User: The target is bacterial holo-[acyl-carrier-protein] synthase.

Target sequence: MVTGIGVDIIEVARIKDGWEKYQDRFLDRLFTSEEVDYCLQRSSPEVHLAARFAAKEAVVKAFGTGLRGMKWTEIEVVNDQSGRPEIKLHNQAELLAKELEIREVLISLSHTKQQAIAYATALA

Starting nanobody, numbered sequentially along the chain: QLQLVESGGGLVQAGGSMRLSCAASGTNVYYIVGWHRQAPGKQRELVAKILGKYTFYDDSVKGRFTISRDNTKNTVYLQMNSLKVEDTAVYYCAAITFRSGNKEYWGQGTQVTVSS

All structures and binding outcomes here are computed, and none has been tested experimentally. In round 1, is K49M predicted to strengthen or weaken binding?

Reply: It is predicted to weaken it. Methionine removes a positive charge from the binder's CDR2 loop, but neither version can be placed reliably on the target, so contacts cannot explain the loss. The starting design remains the current lead.

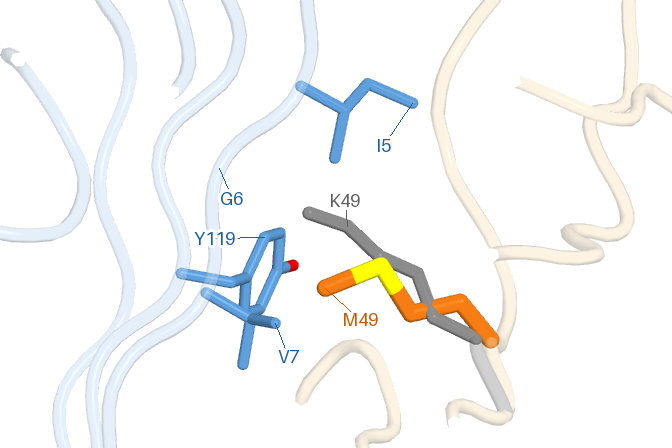
K49M near target I5, G6, V7 and Y119, with the old binder overlaid on the new pose, the old side chain gray, the new orange and target residues blue. Here and below, any dashes link polar atoms that lie close in one sampled model; the discussion ignores those that don't recur across predictions.

User: Does Y54T reduce the binder's hold on the target?

Reply: Yes, the predicted hold is reduced. A large aromatic side chain in CDR2 becomes a small polar one. The binding geometry is uncertain both before and after, leaving the cause open, and Y54 stays.

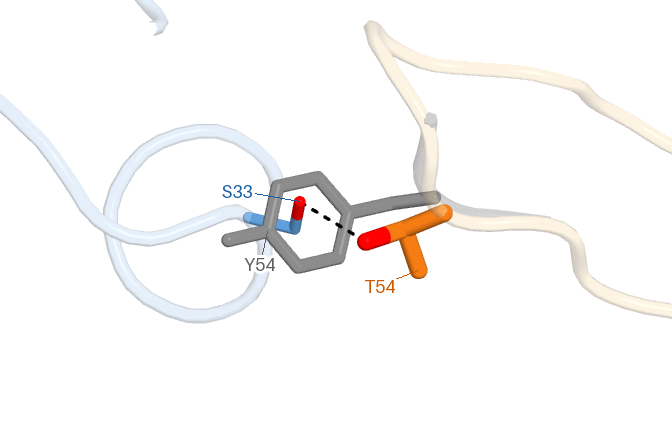
Y54T near target S33, with the old binder overlaid on the new pose.

User: Would L51Q make the binder better?

Reply: Probably not; it looks worse in the predictions. Glutamine puts a polar amide at a hydrophobic CDR2 position. The site may prefer a nonpolar residue, though there is no dependable pose to support that inference. The mutation is dropped.

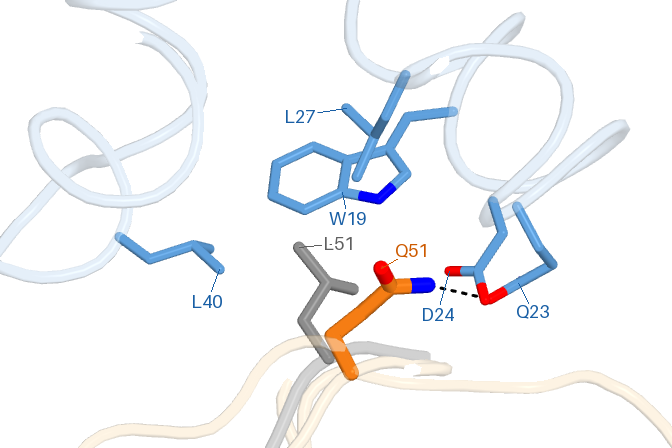
L51Q with target W19, Q23, D24, L27 and L40.

User: Does F98M strengthen binding?

Reply: No, predicted binding stays about the same. This CDR3 mutation trades an aromatic ring for a flexible hydrophobic chain. Neither design settles convincingly on the target, so the tie says little about the position, and F98 is retained.

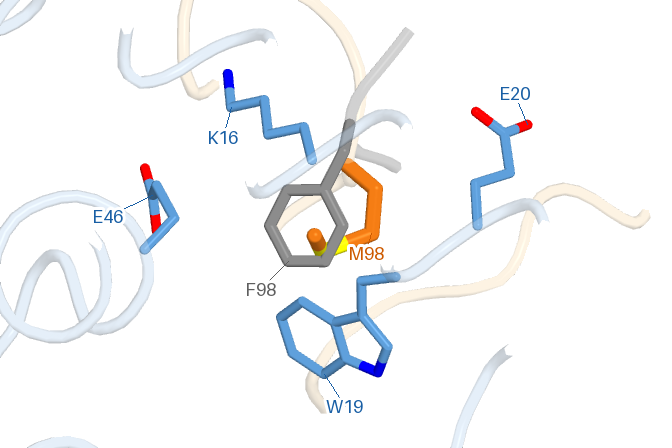
F98M with target K16, W19, E20 and E46.

User: Does the variant with L51M and R99S hold on more tightly?

Reply: Seemingly yes, according to the model, and a credible pose now emerges. Binder M51 rests against target W19 and L40, hydrophobic partners that suit a flexible, nonpolar side chain. S99 in CDR3 has no consistent partner, although removing arginine's bulk and charge could still matter. Neither mutation can take the credit alone, and both enter the current lead.

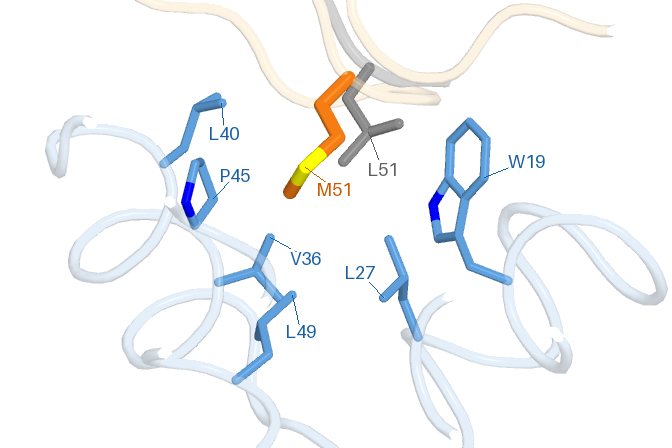
L51M with target W19, L27, V36, L40, P45 and L49.

User: Tell me plainly whether Y30T with Y31S helps or harms binding.

Reply: The pair is predicted to help greatly. In CDR1, position 30 only grazes target W19 before and after, while position 31 goes from no stable contact to brushing the same tryptophan. Such faint contacts do not explain the gain. Shedding two bulky rings may let the loop fit more comfortably, and both mutations are carried forward.

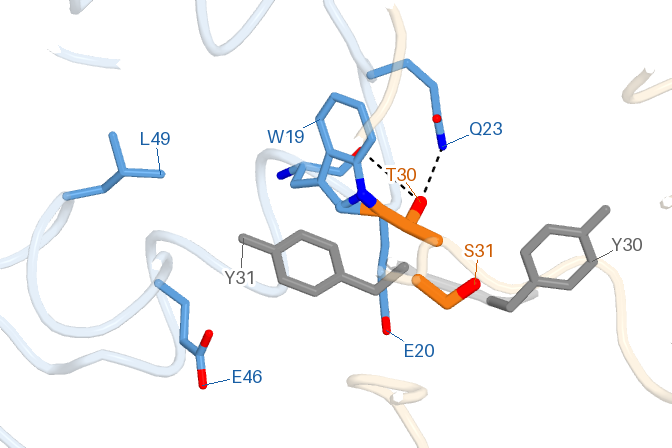
Y30T and Y31S with target W19, E20, Q23, E46 and L49.

User: Is K49L predicted to strengthen or weaken binding?

Reply: It is predicted to weaken it sharply. In the current lead, binder K49 hydrogen-bonds to the backbone of target L40 and R42 and lies against L40. Leucine's side chain cannot donate hydrogen bonds, and the variant has no reliable pose. Since methionine also fares worse here, lysine's amino group is probably what matters. K49 stays.

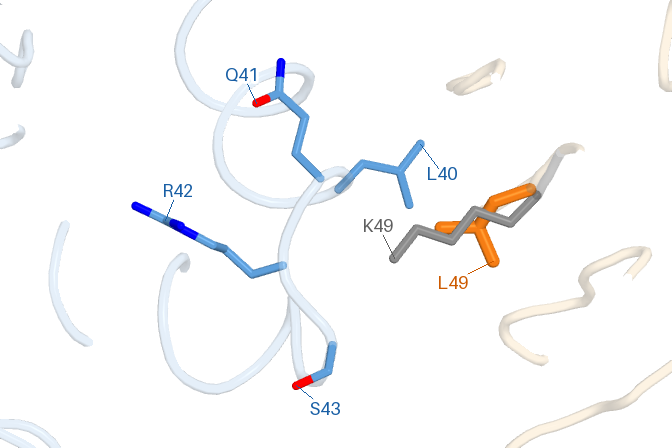
K49L near target L40, Q41, R42 and S43, with the variant overlaid on the earlier design's pose.

User: Does G52N loosen the binder's hold?

Reply: Yes, the computed hold is much reduced. G52 in CDR2 only skims target W19 and D24, whereas asparagine hydrogen-bonds to W19, Q23 and D24 and presses against Q23 and L27. Binder I32 also gains contact with target W19, but the backbone of binder K53 loses its hydrogen bond to target D24.

Added contacts do not guarantee a better fit. Glycine may allow a loop shape or close approach that asparagine disturbs, and it is kept.

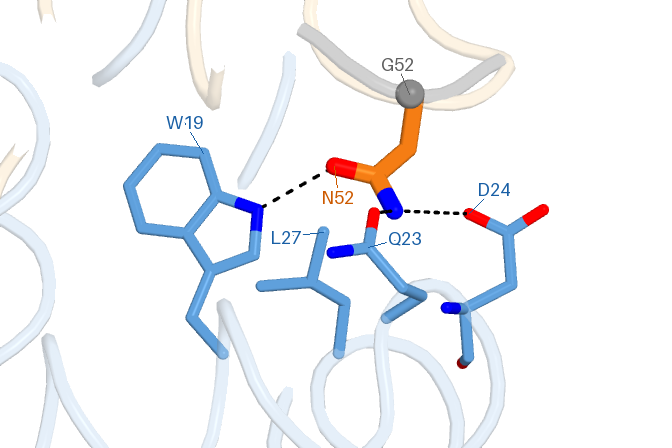
G52N with target W19, Q23, D24 and L27.

User: Would S99Y improve the binder?

Reply: Probably not; the prediction is worse. Binder S99 lightly touches target E20, while tyrosine leans on E20 and adds a backbone hydrogen bond to it. Those contacts do not account for the decline, although a bulky residue may be awkward in this part of CDR3. Serine stays.

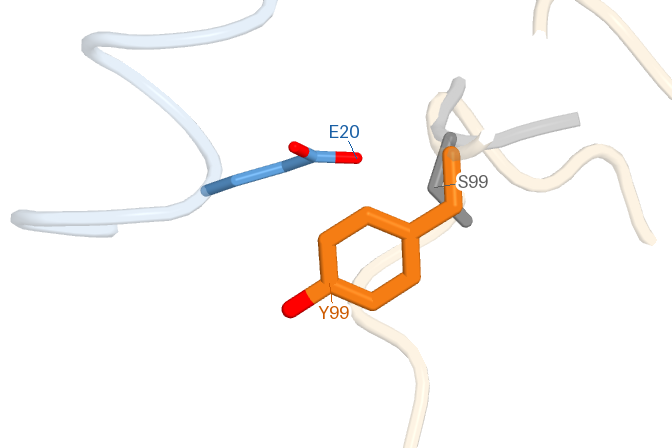
S99Y with target E20.

User: Does F56A strengthen binding?

Reply: Yes, it strengthens predicted binding. At this CDR2 position, alanine sits against target L40 and Q41 just as phenylalanine does, so the ring appears dispensable. Elsewhere, binder S31 gains a hydrogen bond to target E20, suggesting that the smaller side chain lets the binder settle differently. A56 joins the current lead.

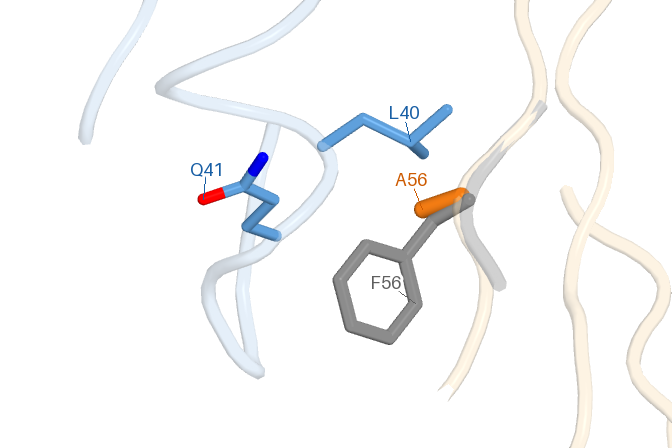
F56A with target L40 and Q41.

User: Does the I32L variant grip the target more tightly?

Reply: Seemingly not; its modeled grip loosens a great deal. Either residue at this CDR1 position contacts target P45, but with leucine, binder F98 loses its contact with target E46. The two side chains are equal in size and branch at different carbons, so isoleucine's shape may help position CDR3. I32 is retained.

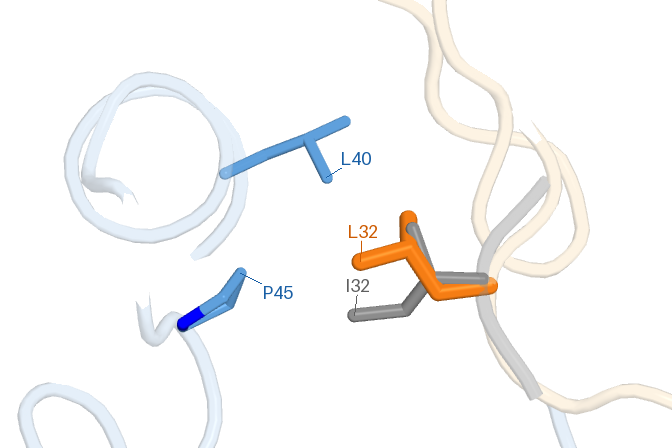
I32L with target L40 and P45.

User: Tell me plainly whether F98K helps or harms binding.

Reply: It harms predicted binding severely. Binder F98 nestles among target K16, W19, E20 and E46, and with lysine the binder can no longer be placed with confidence. Nearby glutamates might seem to invite a positive charge, but the site probably favors a nonpolar surface against the tryptophan and the carbon stretches of the charged side chains. The current lead stands.

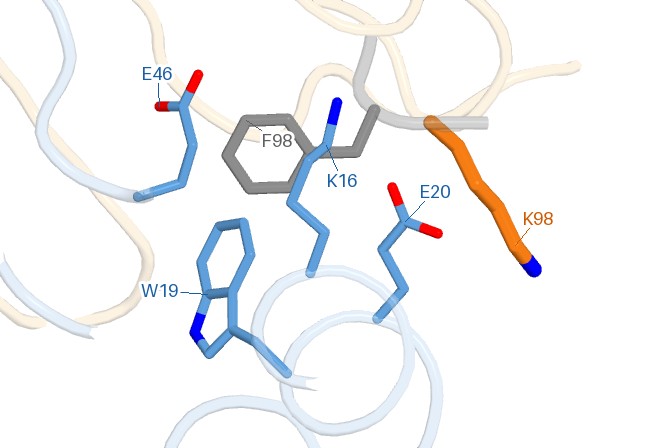
F98K with target K16, W19, E20 and E46.

User: Is F98H expected to strengthen or weaken binding?

Reply: It is expected to weaken it greatly. Histidine keeps a ring but is smaller and more polar, and the defined fit around target W19 again gives way to an uncertain pose. Hydrophobicity therefore seems important. That agrees with methionine's tie in round 4, although that comparison lacks a reliable pose. F98 stays.

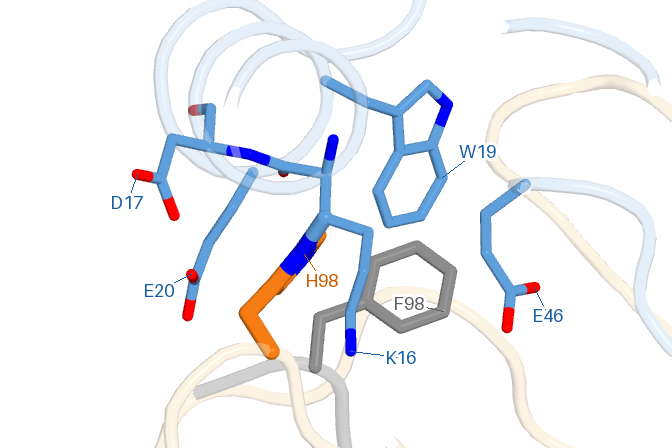
F98H with target K16, D17, W19, E20 and E46.

User: Does N28I reduce how well the binder holds on?

Reply: No, the predicted hold becomes firmer. Neither residue at this CDR1 position makes lasting contact with the target, but the neighbors change. Binder V29 now rests on target Q23, and binder T30 gains a backbone hydrogen bond to W19 and a hydrogen bond to E20. Meanwhile, binder S31 loses its bond to target E20, and I32 eases away from target P45. The benefit is probably indirect, through the loop's shape, and I28 is carried forward.

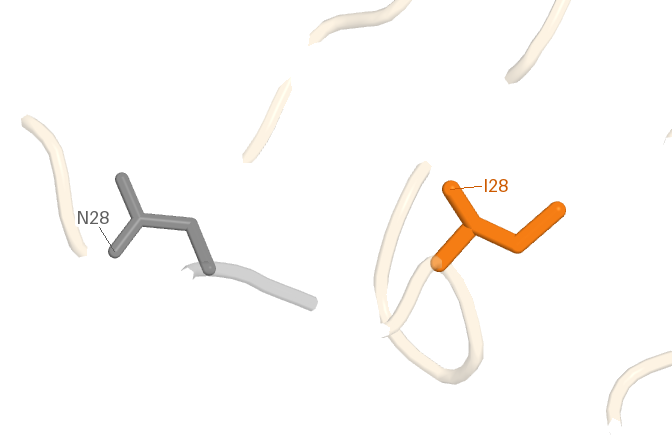
N28I, with the old binder overlaid on the new pose and no target residue close enough to draw.

User: Would V29A make the binder better?

Reply: Probably not; predicted binding looks unchanged. Valine in CDR1 lies against target Q23, while alanine only brushes W19 and Q23. The valine contact apparently contributes little, and the current lead keeps V29.

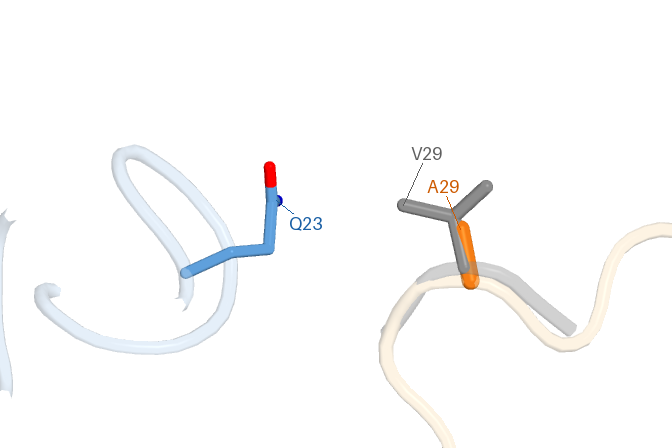
V29A with target Q23.

User: Does T30N strengthen binding?

Reply: No, computed binding stays about the same. Asparagine preserves the backbone hydrogen bond to target W19 and the packing against E20 and Q23, but lacks threonine's hydrogen bond to E20. That bond seems dispensable when another compact polar residue fills the space. T30 remains.

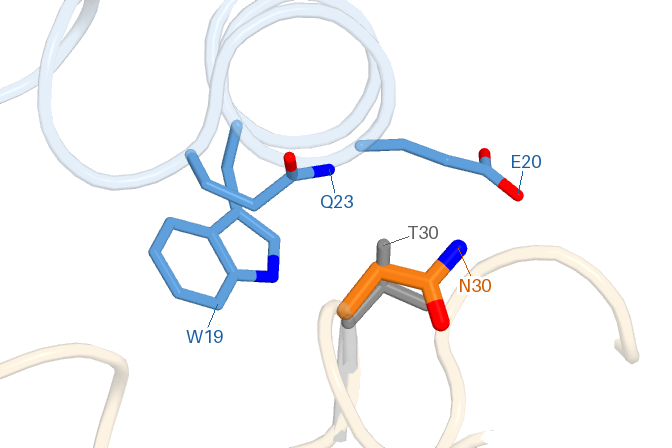
T30N with target W19, E20 and Q23.

User: Does the variant with I32L and T55A hold on more tightly?

Reply: Seemingly not; its predicted grip loosens. Binder position 32 goes from grazing target L40 and P45 to resting on P45. In CDR2, position 55 loses a faint contact with target D37 and keeps one with L40.

Binder K49 gains contact with target Q41, but V29 and M51 lose their packing against target Q23 and L40, respectively, and F98 loses a backbone hydrogen bond to target E20. These losses may explain the decline. It is milder than for I32L alone, but the current lead has changed since then, so T55A cannot be credited with softening it. Neither is kept.

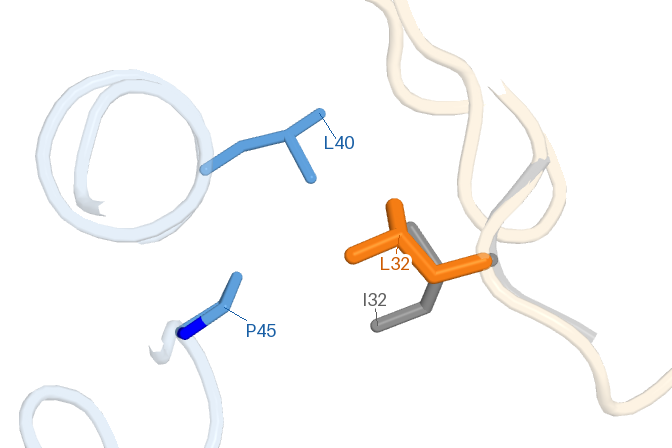
I32L with target L40 and P45.

User: Tell me plainly whether T30Y with M51L helps or harms binding.

Reply: The pair harms predicted binding badly. Binder Y30 lies against target K16, W19 and E20 and hydrogen-bonds to Q23, giving up T30's bonds to W19 and E20. Binder L51 meets target W19, L27 and L40, just as methionine does.

Elsewhere, binder I32 and F98 gain contacts with target P45 and I15, respectively. However, binder V29 loses its contact with target Q23, and K53 loses both its packing and its backbone hydrogen bond to target D24. The bulky tyrosine may displace the loops, which would fit round 6, but its effect cannot be separated from leucine's. Both are dropped.

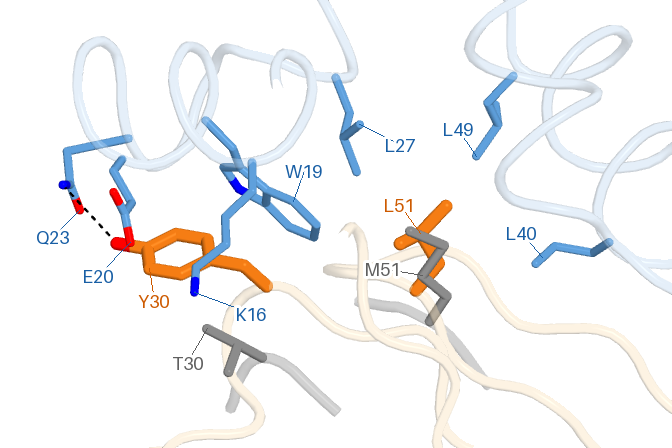
M51L and T30Y with target K16, W19, E20, Q23, L27, L40 and L49.

User: Which design is best overall, and what does this target want from a binder?

Reply: The best comes from round 14 and carries N28I, Y30T, Y31S, L51M, F56A and R99S. It has a confidently modeled interface and is predicted to bind far better than the starting design.

Final sequence: QLQLVESGGGLVQAGGSMRLSCAASGTIVTSIVGWHRQAPGKQRELVAKIMGKYTAYDDSVKGRFTISRDNTKNTVYLQMNSLKVEDTAVYYCAAITFSSGNKEYWGQGTQVTVSS

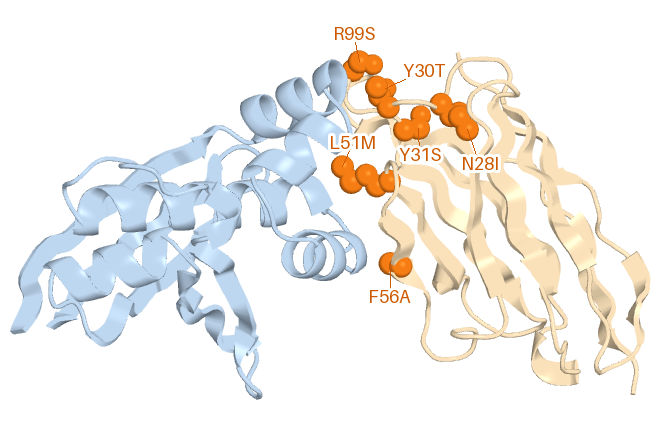
The whole final complex, with the target pale blue, the binder pale orange and side chains that differ from the start as orange spheres.

The predictions favor a hydrophobic center bordered by polar contacts. In CDR2, M51 covers target W19, L27 and L40, while K49 donates hydrogen bonds to the target backbone at L40 and R42. Binder K53 makes a backbone hydrogen bond to target D24 and a salt bridge with D28. The aromatic Y54 lies along target L27, S33 and V36 and hydrogen-bonds to D28.

In CDR3, they favor hydrophobic F98 against target K16, W19, E20 and E46. Binder F98 and S99 make backbone hydrogen bonds to target E20, and polar N102 bonds to target K16 and E46. In CDR1, a compact threonine or asparagine at 30 suits target W19, E20 and Q23, while isoleucines at 28 and 32 seem to help indirectly.

The predictions also favor small residues at binder positions 52, 56 and 99. They argue against removing the amino group at 49, putting lysine or histidine at 98, swapping in leucine at 32, or adding bulk merely to gain contacts.